Student: How does a small, soluble protein grip a surface crowded with leucines?

Tutor: It needs a greasy face to shield them from water, edged with polar groups that suit the surrounding charges and exposed backbone. That is the problem posed by this site on the bacterial large ribosomal subunit protein uL10.

Student: The target sequence is MERSQKEALIQEYNEIFSSAVSGVLVEYQGTTVEELTKLRKDLNAQGSRFRVLKNSLAKRAAAGTPYEGLADYFVKTRAFVYSDTDAAAAPKVITKAVKDNEKLKLIAGGLVTGETGVMLDAAGVEALGNLPSRDELLAKLLFLLNAPITNFARVLNEIPASFVRVLQAVADSKE

Our starting minibinder is QQLDFDFGPLDEGDEDLDNELIIFFLMLYLARREIEKNPDISEADIERVVKEAQEQAAKLVQKYLNQ

Modelled complex:
Amino acid sequence: MERSQKEALIQEYNEIFSSAVSGVLVEYQGTTVEELTKLRKDLNAQGSRFRVLKNSLAKRAAAGTPYEGLADYFVKTRAFVYSDTDAAAAPKVITKAVKDNEKLKLIAGGLVTGETGVMLDAAGVEALGNLPSRDELLAKLLFLLNAPITNFARVLNEIPASFVRVLQAVADSKE
Amino acid sequence: QQLDFDFGPLDEGDEDLDNELIIFFLMLYLARREIEKNPDISEADIERVVKEAQEQAAKLVQKYLNQ
Repeated sequence: MERSQKEALIQEYNEIFSSAVSGVLVEYQGTTVEELTKLRKDLNAQGSRFRVLKNSLAKRAAAGTPYEGLADYFVKTRAFVYSDTDAAAAPKVITKAVKDNEKLKLIAGGLVTGETGVMLDAAGVEALGNLPSRDELLAKLLFLLNAPITNFARVLNEIPASFVRVLQAVADSKE
Repeated sequence: QQLDFDFGPLDEGDEDLDNELIIFFLMLYLARREIEKNPDISEADIERVVKEAQEQAAKLVQKYLNQ
């Protein structure tokens, strides 16, 4: 690859990492062209894009962006799946796709809040992809406004007993 | 030992309101996970995180009401 081609790719990746509101890093080794074409269609329908990474160039491009924390994951056959507008779009599509195709693997992700990135492991990306609808999230938000501390645990589904006890102890200590 | 979560960036963002809602619940999930992972986290740190979450929830609801 010529130096000018490398520089153009680094700039393109840097623009992606600087503008994406969320992104998911996937491994796609062994996935067929037909499977990738379907995945691209599903992503595009949700306003997301699929970009194959040249790992060494992606590492350079991610430096100084909110996605810098993903650099250690730029190994093997990686693609970055991202949206400039909807934080949940790419995680929702990818979370479904990995259930249907064992060759597609969810590696990590990131999400931008303000000027900083929140790095997510695979479980964090799955949690983001499994968030309920906007209306349900709004209902949960209203439930939290005037509720005891323990309601935060209930809102998040599936709570270990130890977490509930800690929240209840904090609530009890206030009065 | 000390829980290092900060909901402050949500307050400073100019992101789409639906993205702020998504980010808020993700941050709450991450805080819960960290508390579960570190049983030695102090009661004071947990209280701080919950208070910040309640404050951010109130601000976010106010933003929706002002639409």

How firm is the evidence?

Tutor: Every structure and binding outcome here is predicted by computation, not measured.

Student: True or false: lysine in place of the binder's Glu43 costs some binding.

Tutor: False; predicted binding is retained. Either side chain, on the binder's third helix, rests against the target's Val170. That contact probably uses the hydrocarbon stem, making the charge at the tip unimportant. The starting sequence remains our working design.

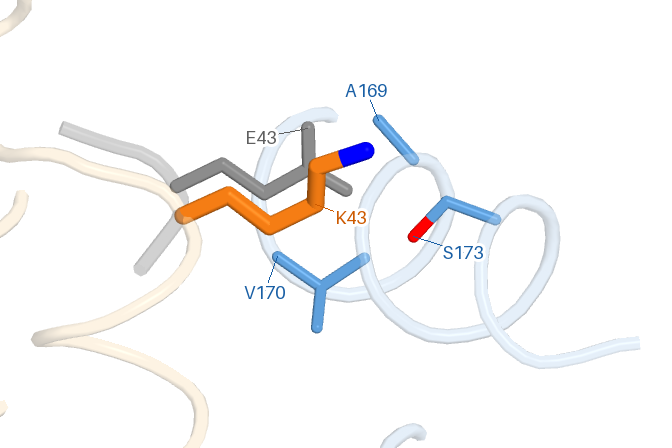
Lysine in place of Glu43 near the target's Val170, with the old side chain gray, the new one orange and target residues blue. Dashes in these pictures mark polar contacts in a single prediction; only those that persist from model to model count as bonds in the text.

Student: Does a mutant with valine in place of Tyr29, threonine for Glu36, valine for Ile46 and methionine for Glu47 retain, exceed or fall short of the working design's binding?

Tutor: It falls far short in the prediction, with no reliable bound arrangement. Originally, Tyr29 and Glu36 on the second helix meet the target's Ala127 and its Pro160 and Phe163, respectively. Ile46 and Glu47 both touch the target's Val170, and Glu47 pairs with its Lys174. Shorter side chains and a lost salt bridge may add up, but no single change can be blamed.

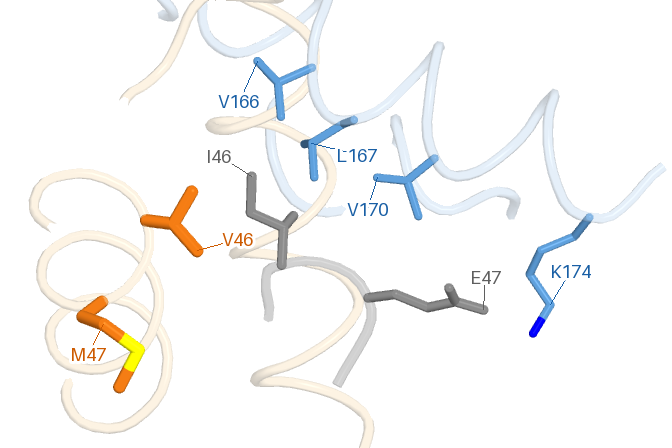
Valine for Ile46 and methionine for Glu47, laid onto the earlier pose beside the target's Val166, Val170 and Lys174.

Student: What does alanine in place of Leu28 do to binding?

Tutor: It weakens predicted binding. Leu28, midway along the second helix, nestles against the target's Phe152 and Leu156, while alanine makes no lasting contact. The binder's Phe25 also loses the target's Leu144 and Val155, and Ile46 loses Val166. Leucine's bulk appears to support the packing around it, so it stays.

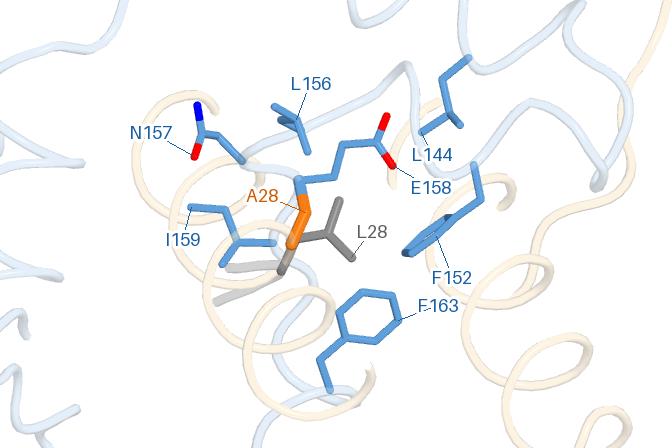
Alanine in place of Leu28, with the target's Leu144, Phe152 and Leu156.

Student: True or false: binding suffers with lysine in place of Glu43, asparagine for Ile46, alanine for Glu47 and asparagine for Gln54.

Tutor: True; predicted binding drops sharply, and no convincing complex forms. In the working design, Ile46 covers the target's Val166 and Val170, Glu47 pairs with its Lys174, and Gln54 lies on its Phe152. The lysine is harmless alone, so suspicion falls on the other changes, which make this third-helix face shorter or more polar.

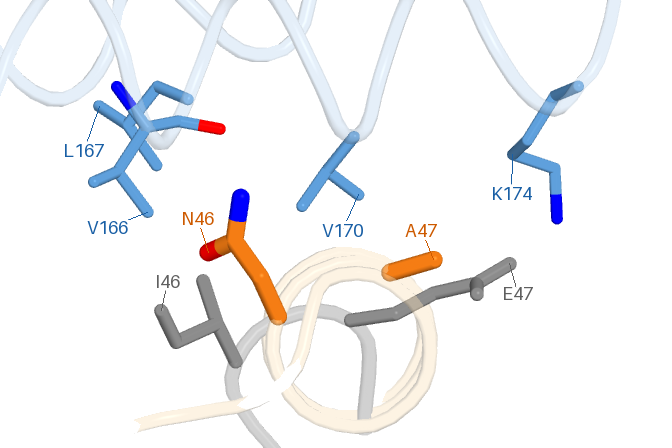
Asparagine for Ile46 and alanine for Glu47, superimposed on the earlier pose near the target's Val166, Val170 and Lys174.

Student: Is binding matched, exceeded or reduced with glutamate in place of Asp18, serine for Arg32, aspartate for Ala44 and glutamate for Asp45?

Tutor: It is greatly reduced in the prediction, and the binder's placement is uncertain. Asp18 originally forms a salt bridge with the target's Arg134. Arg32 hydrogen-bonds to the target backbone at Leu156 and Glu158 and lies against Phe163, which serine is probably too short to reproduce. The binder's positions 44 and 45 have no stable contact to lose. Arg32 is a plausible cause, though it isn't isolated.

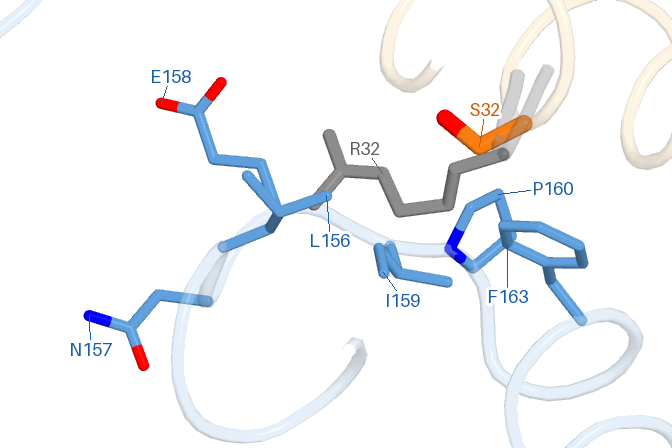
Serine in place of Arg32, with the target's Leu156, Glu158 and Phe163.

Student: What does methionine in place of Leu26 do?

Tutor: It strengthens predicted binding. Leucine, on the second helix, sits among the target's Leu111, Leu120 and Leu128. Methionine keeps those partners and also reaches Ala127 and Leu131. Meanwhile the binder's Tyr29 gains the target's Gly124, and Phe25 loses Val155. A longer, flexible, unbranched chain seems to fill this greasy pocket more completely. This mutant becomes the working design.

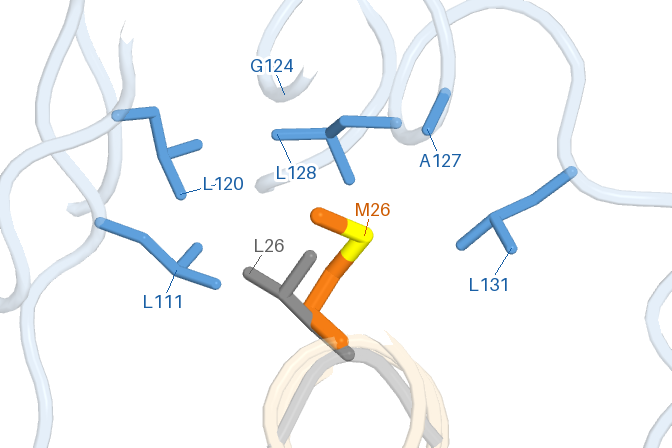
Methionine in place of Leu26 among the target's Leu111, Leu120, Ala127, Leu128 and Leu131.

Student: True or false: glutamine in place of Glu43 gives up some binding.

Tutor: False; computed binding is about the same. In the current design Glu43 has no persistent contact, whereas glutamine touches the target's Val170. Negative, positive and neutral side chains all seem acceptable here. We keep glutamate.

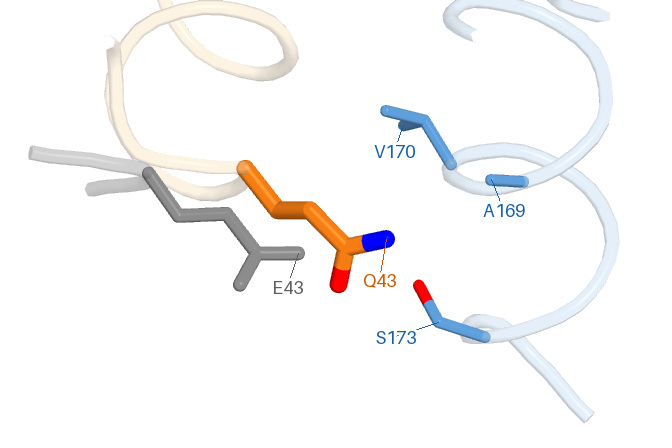
Glutamine in place of Glu43 near the target's Val170.

Student: Does glycine in place of Ala57 retain, exceed or fall short of the working design's binding?

Tutor: It retains it, by prediction. Either residue, on the third helix, only grazes the target's Leu141 and Leu145, so the methyl group probably contributes little. Elsewhere, the binder's Glu43 and Ile46 gain the target's Val166 and Phe163, respectively, while Phe24 loses Leu144. Alanine stays.

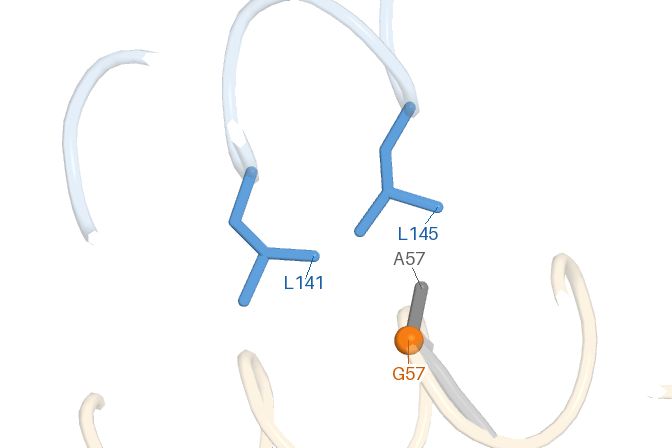
Glycine in place of Ala57 beside the target's Leu141 and Leu145, with the old binder laid onto the new pose.

Student: What does phenylalanine in place of Tyr64 do to binding?

Tutor: Nothing notable; predicted binding holds steady. Both rings, near the end of the third helix, lean on the target's Leu138, suggesting that the hydroxyl is dispensable. The working design is unchanged.

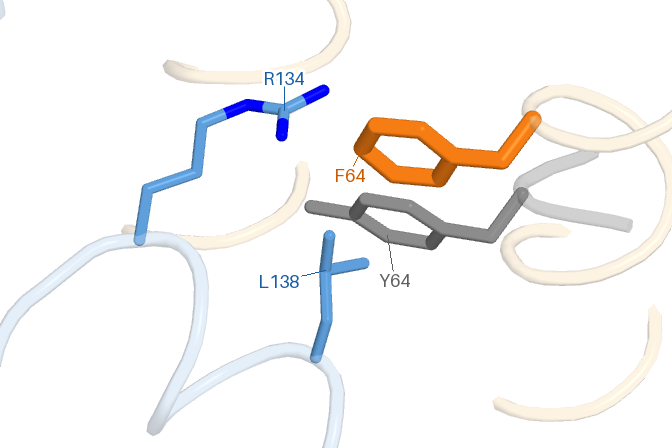
Phenylalanine in place of Tyr64, near the target's Arg134 and Leu138.

Student: True or false: leucine in place of Tyr29, glycine for Ala53, alanine for Tyr64 and glutamate for Leu65 together cost binding.

Tutor: True, and the predicted loss is large. Tyr29 had lain against the target's Gly124 and Ala127, Ala53 against its Phe152, and Tyr64 against its Leu138. Their smaller replacements merely brush the target, and position 65 has no lasting contact either way. The binder's Leu21 and Met26 also lose the target's Leu137 and Leu120, respectively. Thinning several patches at once probably loosens the whole face.

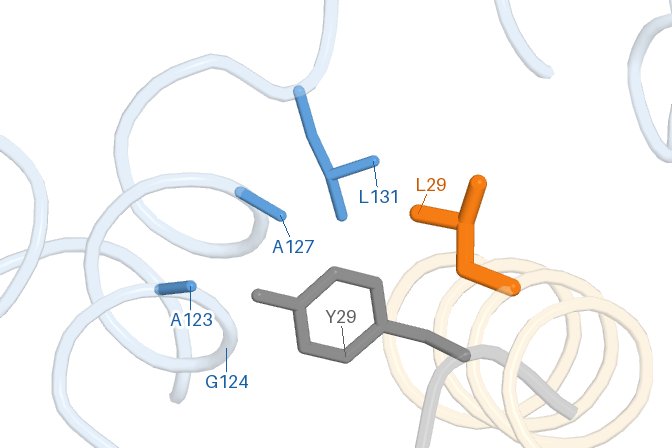
Leucine in place of Tyr29, with the target's Gly124, Ala127 and Leu131.

Student: With isoleucine in place of Pro9, glycine for Val50, arginine for Lys51 and phenylalanine for Tyr64, does the mutant match, exceed or trail the working design?

Tutor: It exceeds it in predicted binding and becomes the working design. Pro9, in the first helix, had no steady partner, but isoleucine meets the target's Thr113 and Thr116. The binder's Leu10 also gains Thr113, and Asn19 settles against Ala87. Glycine gives up most of Val50's packing on the target's Ile149 and Phe152, while Arg51 reaches Ile149, which lysine did not. Phe64 keeps the target's Leu138 and is neutral alone. The new first-helix contacts may explain the gain, but the changes come as a set.

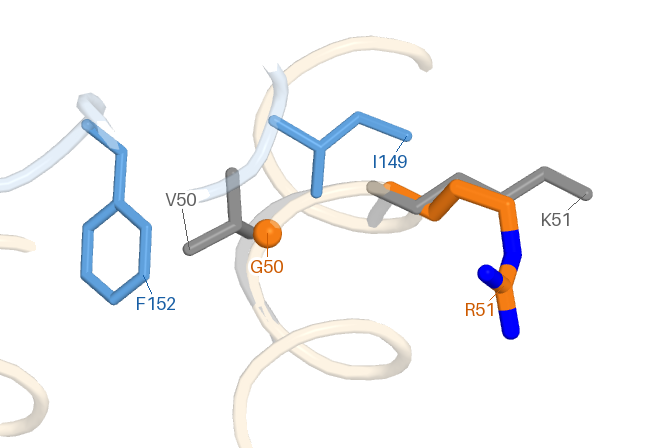
Glycine for Val50 and arginine for Lys51 beside the target's Ile149 and Phe152.

Student: What does methionine in place of Glu36 do?

Tutor: Little; modelled binding holds steady. Glu36 now rests on the target's Ser162, whereas methionine only skims its Asn157. The binder's Glu15 gains a hydrogen bond to the target backbone at Gly114. This polar rim seems to offer a greasy side chain little to bury, and glutamate stays.

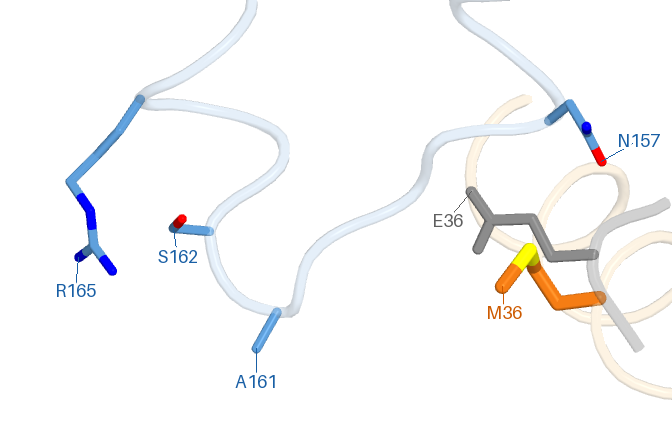
Methionine in place of Glu36 near the target's Asn157 and Ser162.

Student: True or false: binding is lost with arginines in place of Asn19 and Ile22, and phenylalanines in place of Tyr29 and Leu30.

Tutor: True; predicted binding is far weaker. Arg19 trades asparagine's hydrogen bonds to the target backbone at Thr85 and Ala87 for one at Val112. Ile22 had touched the target's Ala87 and Leu131; arginine bonds to its Pro132 backbone but brings charge against Leu131 and Leu137. Phe29 shifts from the target's Gly124 toward Ala123, and Phe30 keeps Leu120 while adding Gly124. Despite new third-helix contacts, the binder's Met26 loses the target's Leu111 and Leu120. Bulk and charge around that pocket may unseat it.

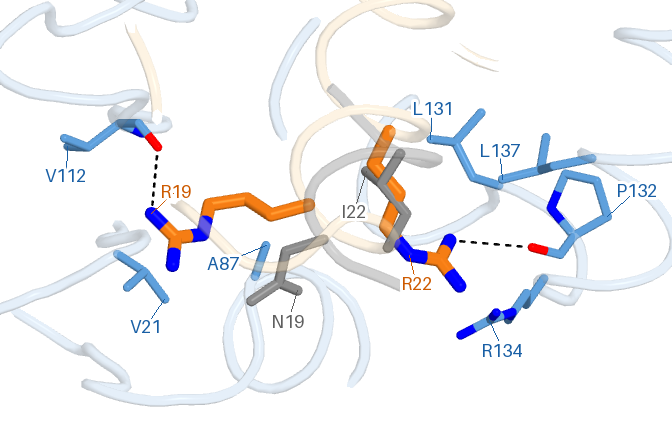
Arginines in place of Asn19 and Ile22, with the target's Ala87, Val112, Leu131, Pro132 and Leu137.

Student: Does phenylalanine in place of Leu21, with valine for Leu30, lysine for Glu36 and threonine for Ile46, retain, exceed or fall short of current binding?

Tutor: It falls far short, as modelled. Leu21 fits against the target's Leu137, Leu138 and Leu141, and the ring exchanges Leu137 for Arg134. Val30 scarcely reaches the target's Leu120, which leucine covered. Lys36 loses the target's Ser162, and position 46 lacks steady contact before and after. Gains elsewhere, including the binder's Phe24 on the target's Phe152, don't compensate. Poorer fit at positions 21 and 30 is a reasonable but unproven explanation.

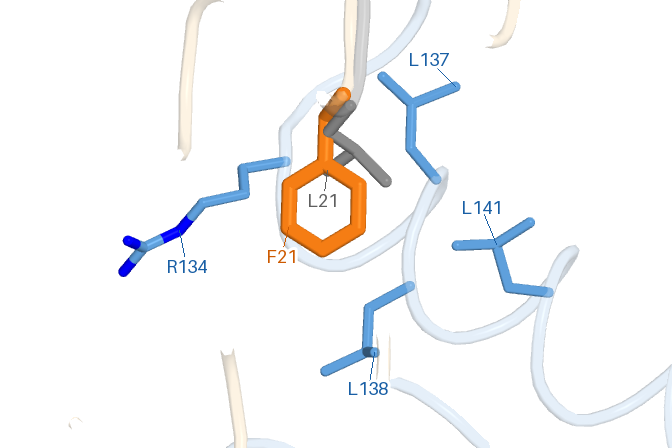
Phenylalanine in place of Leu21 among the target's Arg134, Leu137, Leu138 and Leu141.

Student: What does tryptophan in place of Gly50 do to binding?

Tutor: Nothing notable in the prediction. Glycine hardly meets the target's Phe152, while tryptophan spreads over Leu144, Ala147, Pro148, Ile149 and Phe152 and hydrogen-bonds to the Ala147 backbone. The contacts don't explain why this brings no gain. Glycine stays.

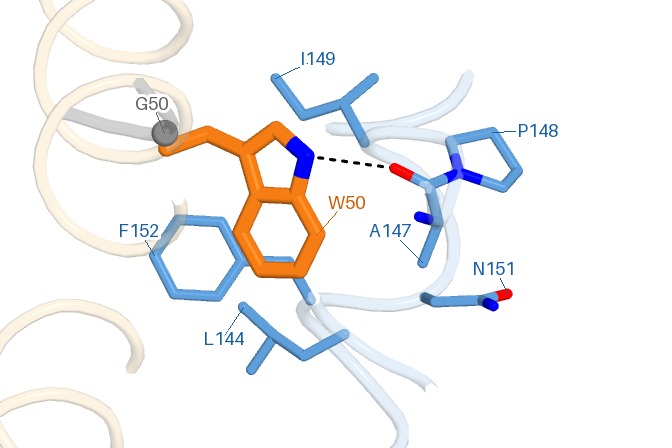
Tryptophan in place of Gly50, with the target's Leu144, Ala147, Ile149 and Phe152.

Student: Which design comes out best overall?

Tutor: The one carrying Ile9, Met26, Gly50, Arg51 and Phe64. Its predicted binding is far better than the starting design's, with a confidently modelled interface.

Its sequence is QQLDFDFGILDEGDEDLDNELIIFFMMLYLARREIEKNPDISEADIERVGREAQEQAAKLVQKFLNQ

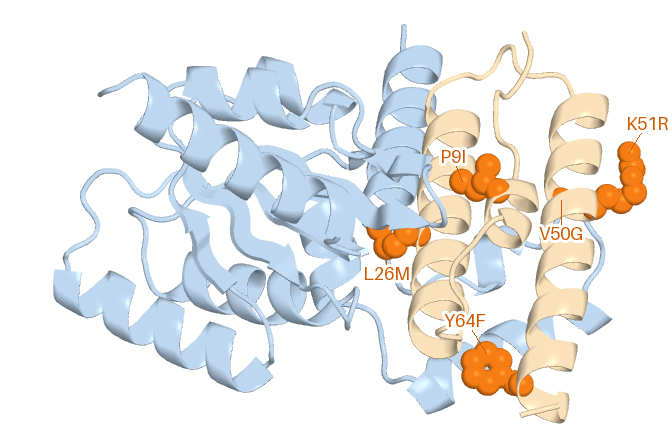
The final complex, with the target pale blue, the binder pale orange and side chains that differ from the start as orange spheres.

Student: So what does this target want from a binder?

Tutor: The predictions favor a closely fitted hydrophobic face on the second helix. The clearest evidence is for flexible methionine at binder position 26, in the target's Leu111, Leu120 and Leu128 pocket, and leucine's bulk at 28, against its Leu156. The binder's Leu21, Phe24, Phe25, Val61 and Phe64 cover the target's stretch from Leu137 to Leu145, and Ile9 extends the interface to its Thr113.

Around that core, the favored design pairs the binder's Asp18 and Arg33 with the target's Arg134 and Asp121, and makes hydrogen bonds through Asn19, Arg32 and Gln54. Binder positions 36, 43, 50 and 57 tolerate the single changes tried, without benefit.

The predictions argue against trimming Leu28 and, less certainly because those changes come in groups, against shrinking several packing residues together or crowding Met26 with bulk and charge. Extra contacts alone do not guarantee better predicted binding.